Interviewer: What is the target?

Designer: It is MbnC, a methanobactin biosynthesis cassette protein from Acetobacteraceae. The site is a mostly helical surface mixing nonpolar and charged residues.

Interviewer: The target sequence is: MTSDHNLERDCDVISSMTRPSRERDFNLSHRQQVRINIALRGTWHAIFDPCPSLQEIDDENNGVIFRPFMEWAYEHRDPLDWTLHLSVYDWLAQSPLAGKLTKQVCREVRAVAAAQWAALDRSSFLGIAIAHSSDPTWTVAFKARNVHIVRSIEEINIGSPPPPPENGFGYFLIPSWDLETFPGWTLLNNAASQN

The starting minibinder, 88 residues long, is: SRFTFAEDITTVLDKFEAGDTALDPDVDNDKEGQENVKSPESKAAIAKLRAILNKMKEARKNGDWDGVADAFIPGFRALLYVLFLVFS

A model of the two together, with the target as the first chain:
Amino acid sequence: MTSDHNLERDCDVISSMTRPSRERDFNLSHRQQVRINIALRGTWHAIFDPCPSLQEIDDENNGVIFRPFMEWAYEHRDPLDWTLHLSVYDWLAQSPLAGKLTKQVCREVRAVAAAQWAALDRSSFLGIAIAHSSDPTWTVAFKARNVHIVRSIEEINIGSPPPPPENGFGYFLIPSWDLETFPGWTLLNNAASQN
Amino acid sequence: SRFTFAEDITTVLDKFEAGDTALDPDVDNDKEGQENVKSPESKAAIAKLRAILNKMKEARKNGDWDGVADAFIPGFRALLYVLFLVFS
Repeated sequence: MTSDHNLERDCDVISSMTRPSRERDFNLSHRQQVRINIALRGTWHAIFDPCPSLQEIDDENNGVIFRPFMEWAYEHRDPLDWTLHLSVYDWLAQSPLAGKLTKQVCREVRAVAAAQWAALDRSSFLGIAIAHSSDPTWTVAFKARNVHIVRSIEEINIGSPPPPPENGFGYFLIPSWDLETFPGWTLLNNAASQN
Repeated sequence: SRFTFAEDITTVLDKFEAGDTALDPDVDNDKEGQENVKSPESKAAIAKLRAILNKMKEARKNGDWDGVADAFIPGFRALLYVLFLVFS
């Protein structure tokens, strides 16, 4: 609840410190280069520690996913927020590496995004549901101290099963335990430009 | 062979507070940063980050993976804030 936890300020700070091409930029002071180096190490952990299937796609020099994605994120003003891993997935889906995106990778990035939302969100919503057009199973997380991942399609009491998101990732926020109607998907068609 | 977020960042913080001029083989620390580290705001931010890192280590030690996950995002954000204060 202090200014050091403001998501808008955190987004600006992340953008200023997380561009790989500036790590060895001689026009920057040594202090700025050190800051970028450490911020990139922190960001690397944020992407890969919770998502080992995603790490398996990158190479040992971080030249396939991490560094190209972080450069792309800077150029496209990706907010690097709770949707981070969904952005990585969508970025890969538009690349020659799309064929390496498995069901396991999709489910891992959804789980991480839901957990990040649950940890960071300050609204009165209780939880989030995230799905992808390729997989009708919903990932569900609640703000309680445990993130619960539901890997099955849930029937909502509206008469018929809800359709999956139309194209890519979709989510909705869960206001109460008695969800009587499906509120529809908010689409993340291009997380970098749509956030 | 791979260090966790908490292990890696704890090492960085230990070097900051010891005044070590080499935080990593690729880094050449400056002496002006040592004054920034000692400010009340920087000390508070570093203490907050260390508390989070210790919670992550305790959760991992106990097999409490939900506890590790809950602390990870606050820890990452706290790290970026420390870097903003110390290397601004």

What kind of evidence do we have?

Designer: The structures and the effects on binding are all computed, and none has been tested experimentally.

Interviewer: The first candidate is F5T/L83M. Binder F5 touches target G42, H45 and D49, while binder L83 rests against I38 and A39. What happens?

Designer: Predicted affinity falls sharply, and no reliable bound arrangement emerges. The edits may disturb the binder's first and fourth helices together, but their effects cannot be separated. The start remains the running best.

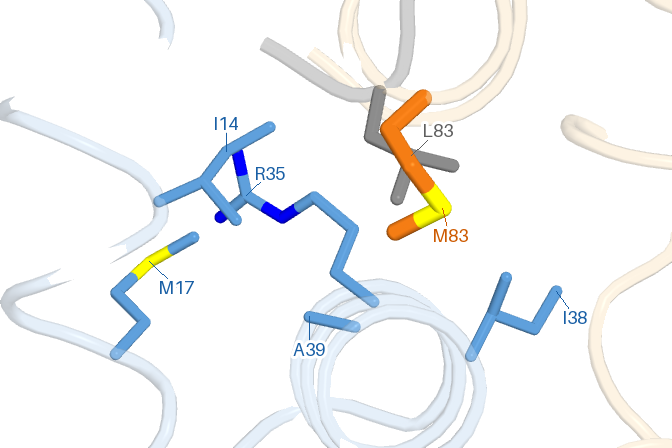
L83M is shown with the old side chain gray, the new one orange and target residues, including I38 and A39, blue. In every panel, a dashed line is a polar contact in that particular model; the description keeps to bonds found in a majority of the models.

Interviewer: What about F72L? This fourth-helix phenylalanine meets target H45, A46 and D49.

Designer: Predicted affinity rises, and the edit is kept. Leucine holds on to target A46 and reaches P50, which suggests a better fit to that nonpolar patch.

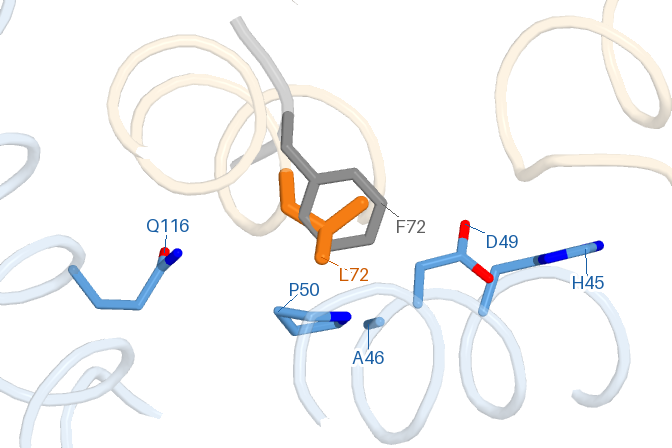
F72L is shown beside target H45, A46, D49 and P50.

Interviewer: F16H changes a first-helix residue that grazes target I38. How does it fare?

Designer: It is predicted to weaken binding, so F16 stays. Histidine makes no lasting contact, and its more polar ring is probably a poorer partner for isoleucine.

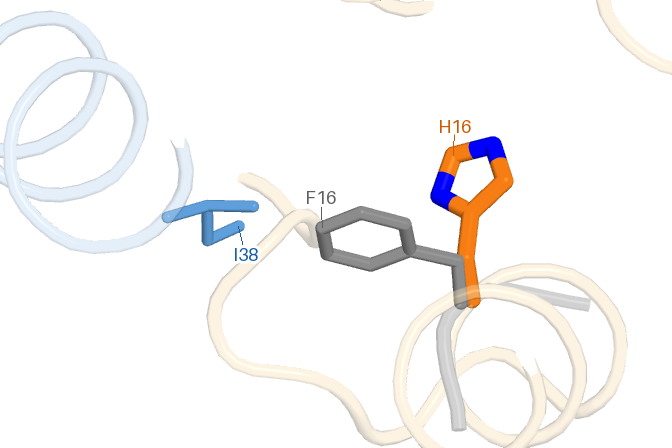
F16H is shown with target I38.

Interviewer: And A71L, at a fourth-helix position with no consistent target contact?

Designer: The predicted effect is positive, and L71 joins the running best. Leucine makes no consistent contact either, but the binder shifts, bringing its F3 against target D49 and P50. The benefit is presumably indirect, perhaps through packing within the binder.

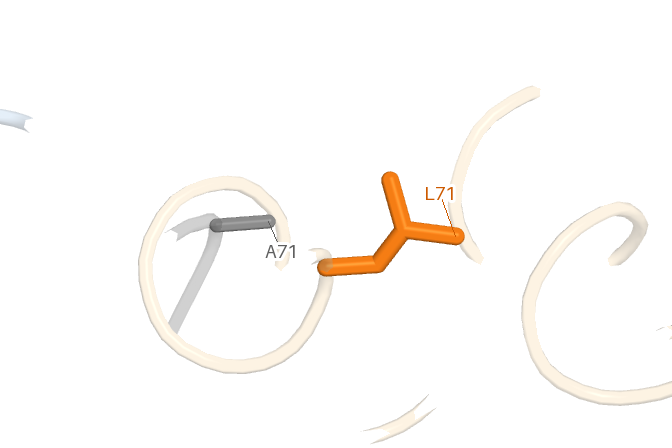
A71L is shown with no target residue close enough to draw.

Interviewer: In D8H/L83P, binder D8 starts with a salt bridge to target R41 and a hydrogen bond to H45. Binder L83 touches R35, I38 and A39.

Designer: Predicted affinity falls steeply, with no dependable placement of the binder, and both edits are dropped. Histidine removes the negative charge and proline tends to break helices, so either could be responsible.

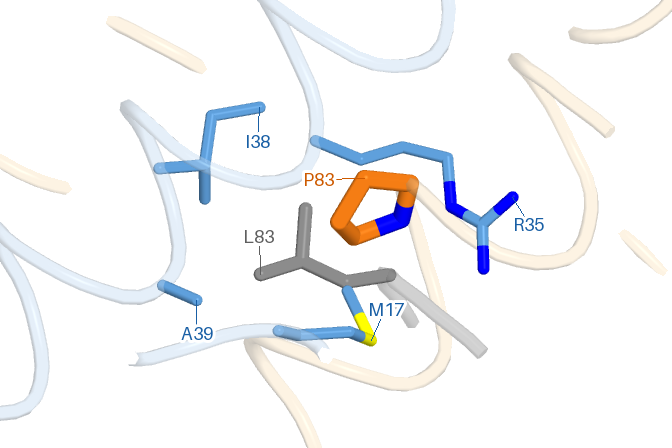
L83P is shown near target M17, R35, I38 and A39.

Interviewer: L72F restores phenylalanine where leucine now touches target H45, A46 and P50. What follows?

Designer: The predicted effect is strongly negative, so L72 stays. The ring trades target P50 for D49, and the binder shifts, losing its F3 contacts with both. This again suggests that reaching P50 matters.

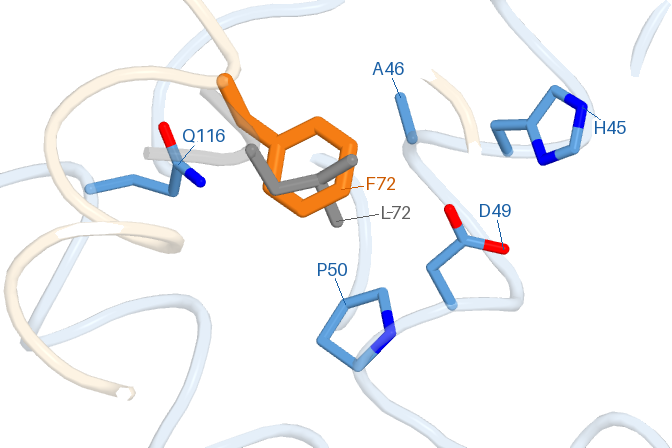
L72F is shown beside target H45, A46, D49 and P50.

Interviewer: How about N29S/R77K? Binder loop residue N29 brushes target R31, while fourth-helix R77 forms a salt bridge with target E8 and lies against L120.

Designer: Predicted affinity falls, and neither edit is kept. Serine loses touch with the target, lysine only grazes target L80, and the binder moves. Lysine may lack arginine's reach despite sharing its charge, though the loop edit could also contribute.

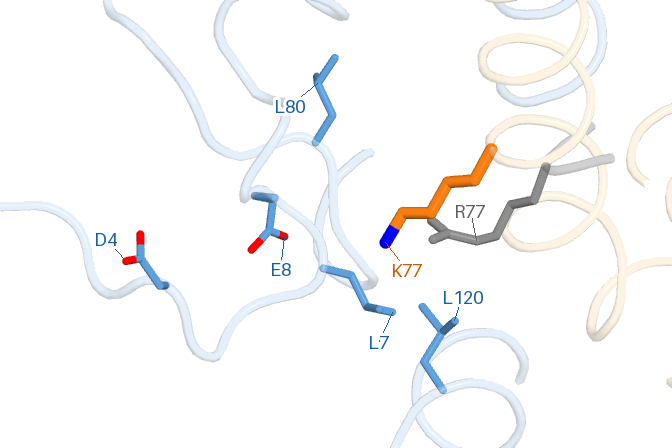
R77K is shown with target E8, L80 and L120.

Interviewer: F76L alters a fourth-helix residue lying over target G42, T43 and A46. What does that do?

Designer: It is predicted to strengthen binding and is carried forward. Leucine keeps those contacts and adds target L80, while the backbones of binder A69 and I73 gain hydrogen bonds to target Q116. The smaller side chain may let the helix settle more snugly.

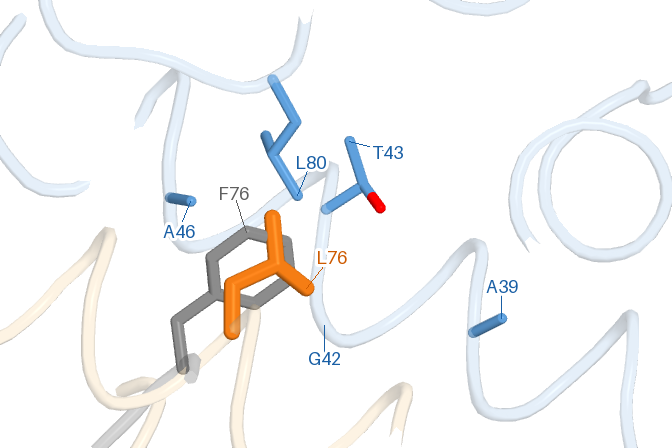
F76L is shown against target G42, T43, A46 and L80.

Interviewer: And D64E, in a binder loop without a regular target partner?

Designer: Predicted affinity is essentially unchanged, so D64 stays. Glutamate keeps the charge and likewise finds no partner.

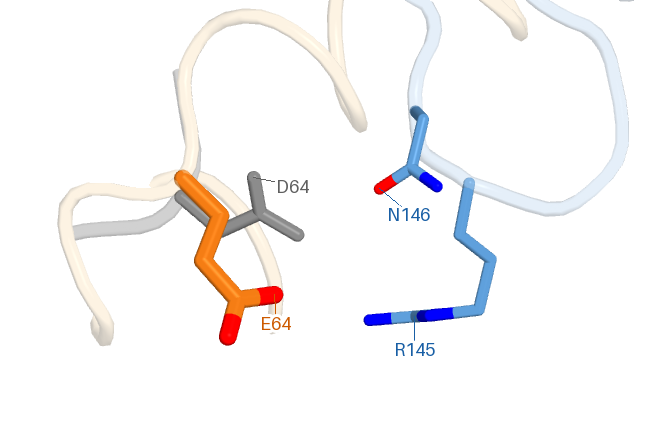
D64E is shown with target R145 and N146.

Interviewer: Consider D8G/L83M. Binder D8 still engages target R41 and H45, and binder L83 meets R35, I38 and A39.

Designer: The pair is predicted to weaken binding greatly and is set aside. Glycine loses the aspartate's contacts, while methionine retains target R35 and I38 but loses A39. The missing salt bridge and glycine's flexibility are plausible causes, but L83M never appears alone, so its share is unknown.

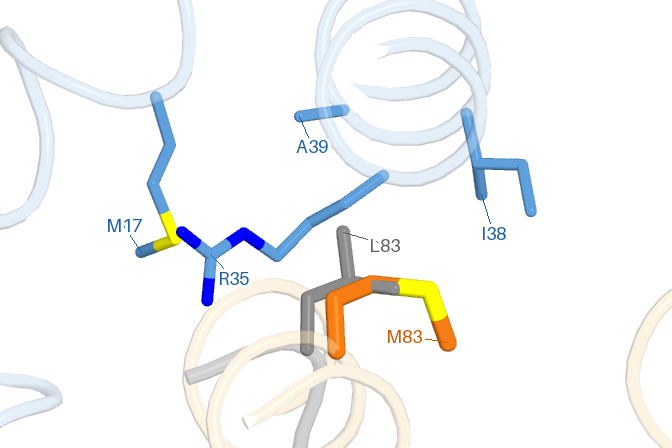
L83M is shown near target M17, R35, I38 and A39.

Interviewer: What of T4K, where the binder's loop threonine lightly touches target H45 and D49?

Designer: The predicted effect is negative, and T4 remains. Lysine gains a backbone hydrogen bond to target D49, but binder F5 loses one to H45. That exchange may be unfavorable, though the contacts leave the cause unclear.

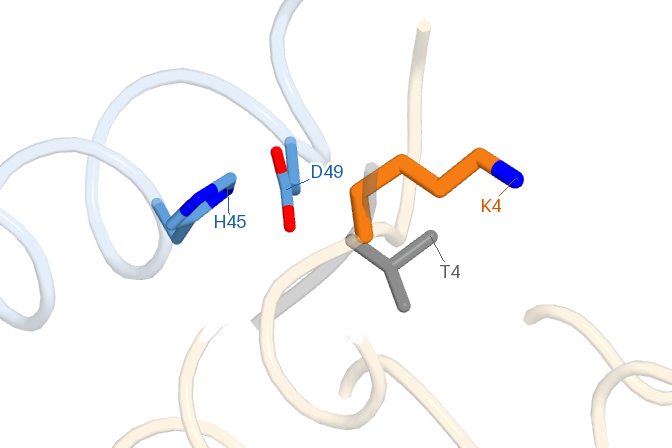
T4K is shown beside target H45 and D49.

Interviewer: In F3P/D70A, binder loop residue F3 now only skims target H45, and fourth-helix D70 touches target A119. How do they do?

Designer: Predicted affinity rises, and both edits enter the running best. Proline still skims H45, while alanine meets target A115. Binder F16, A22 and L23 also gain contacts with target I38, H30 and V34, respectively. Alanine may suit that nonpolar spot, or proline may steady the loop, but neither is isolated.

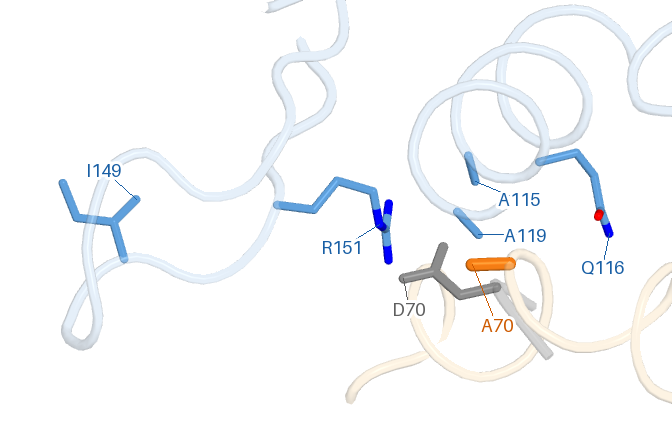
D70A is shown with target A115, Q116 and A119.

Interviewer: Y81R/F84Y changes two fourth-helix residues. Y81 leans on target L7 and C11, and F84 grazes target D10.

Designer: The predicted effect is neutral, and the pair is not kept. Neither replacement holds a target contact, suggesting that the old contacts contribute little.

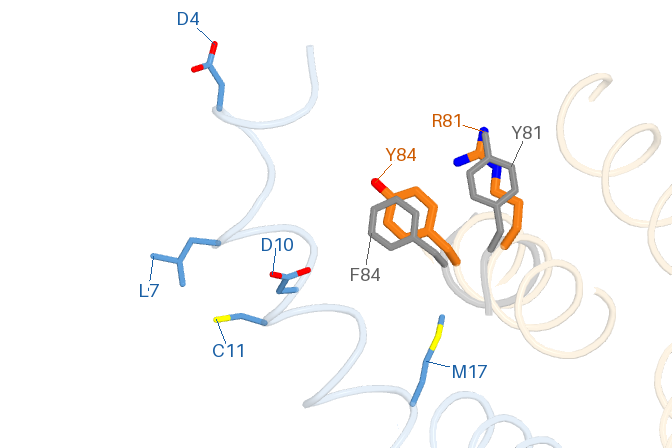
Y81R/F84Y is shown near target L7, D10 and C11.

Interviewer: And A69V/L79F, on the same helix? A69 touches target V112 and makes a backbone hydrogen bond to Q116, while L79 touches target I38.

Designer: Predicted affinity holds about level, so the running best stands. Valine adds target A115 and phenylalanine adds G42, but binder F16, A22 and L23 lose contacts. The gains and losses may cancel.

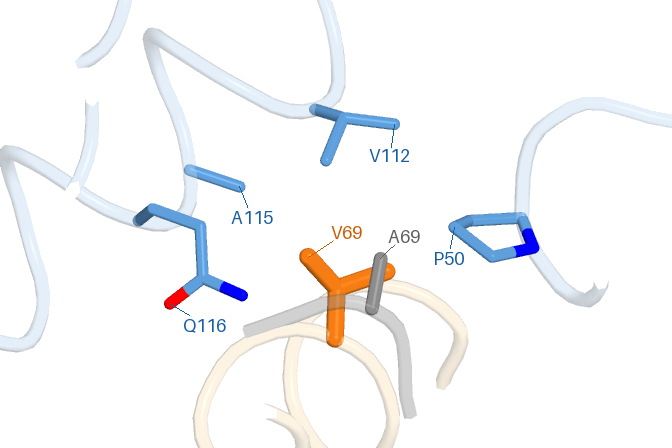
A69V is shown beside target V112, A115 and Q116.

Interviewer: What about D8E/L72Y? Binder D8 pairs with target R41 and H45, and binder L72 sits against A46 and P50.

Designer: Predicted binding hardly changes, and neither edit is adopted. Glutamate preserves the salt bridge and hydrogen bond. Tyrosine, unlike phenylalanine, keeps target P50 and hydrogen-bonds to D49. A ring therefore seems tolerable here, although the two edits could offset each other.

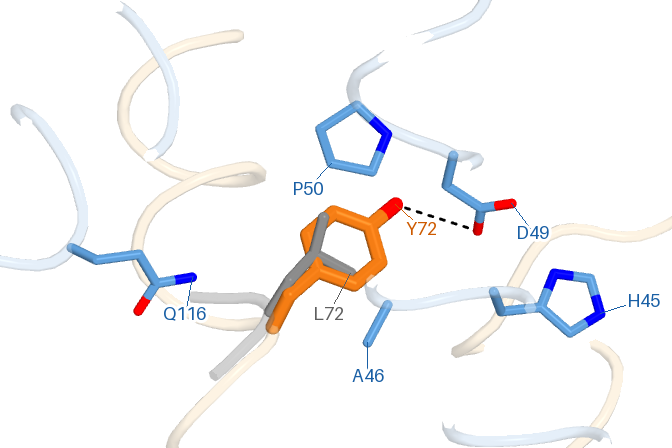
L72Y is shown with target H45, A46, D49 and P50.

Interviewer: P74T replaces a fourth-helix proline resting on target L120. What is the result?

Designer: Predicted affinity stays much the same, and P74 is retained. Threonine only brushes L120. Binder L80 and F84 gain contacts as its A22 and L23 lose them, possibly balancing out.

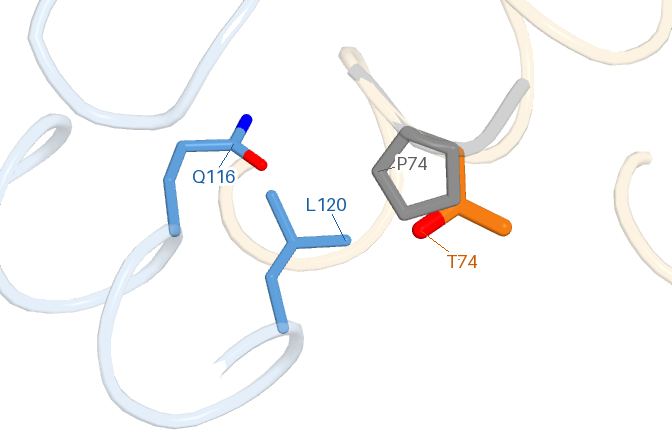
P74T is shown near target Q116 and L120.

Interviewer: And A22G, where the binder's loop has a backbone hydrogen bond to target H30?

Designer: There is little predicted effect, so A22 stays. Glycine loses the bond, and neighboring contacts go too, but binder D28 now meets H30. The loop seems able to rearrange at little cost.

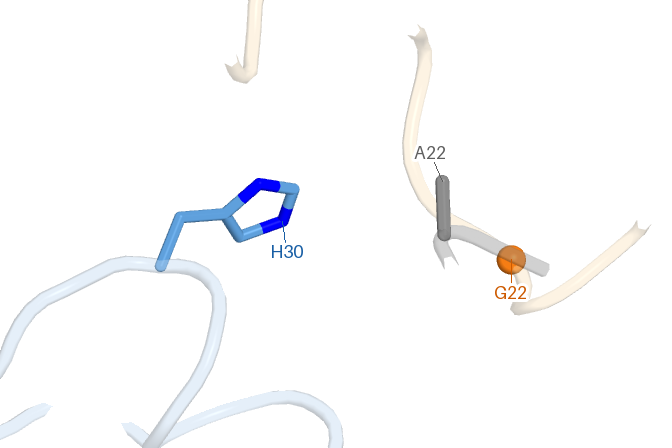
A22G is shown with target H30.

Interviewer: Which design is best overall?

Designer: The one carrying F3P/D70A/A71L/F72L/F76L. Its predicted affinity is far above the start's, and its interface is modeled with confidence.

Its sequence is: SRPTFAEDITTVLDKFEAGDTALDPDVDNDKEGQENVKSPESKAAIAKLRAILNKMKEARKNGDWDGVAALLIPGLRALLYVLFLVFS

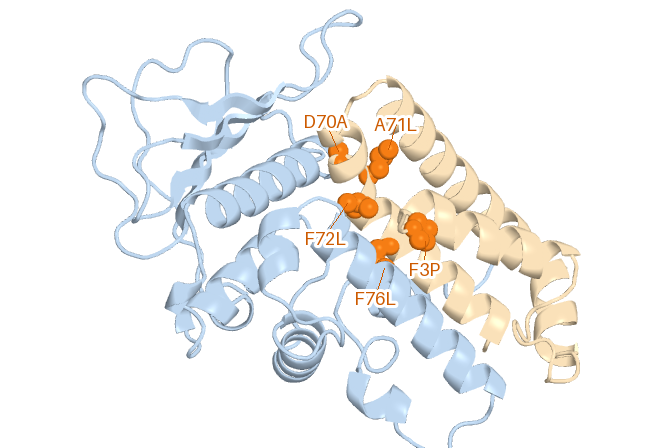
The final complex shows the target in pale blue and the binder in pale orange, with side chains that differ from the start as orange spheres.

Interviewer: So what does this target want from a binder?

Designer: The predictions favor a largely nonpolar face on the binder's fourth helix. Leucine beats phenylalanine at 72, against target A46 and P50, and at 76, over G42 and T43. Leucine at 71 appears to help indirectly, and P3 with A70 is favored as a pair. Binder I73, L80 and F87 extend the interface, though no candidate varies them.

Around that face, the predictions favor an acidic residue at binder position 8 for target R41 and H45, and retaining nonpolar F5, F16 and L83 along the target helix running through I38 and G42. They also support keeping binder R77, which ends up paired with target D12. Of these, only F16 is changed alone, so the others are less certain.

The edits to avoid are F16H, T4K, a return to F72, the N29S/R77K pair, and changing L83 while also removing the ring at 5 or the charge at 8. Binder positions 22, 64 and 74 tolerate the substitutions tried, and added contacts do not necessarily raise predicted affinity.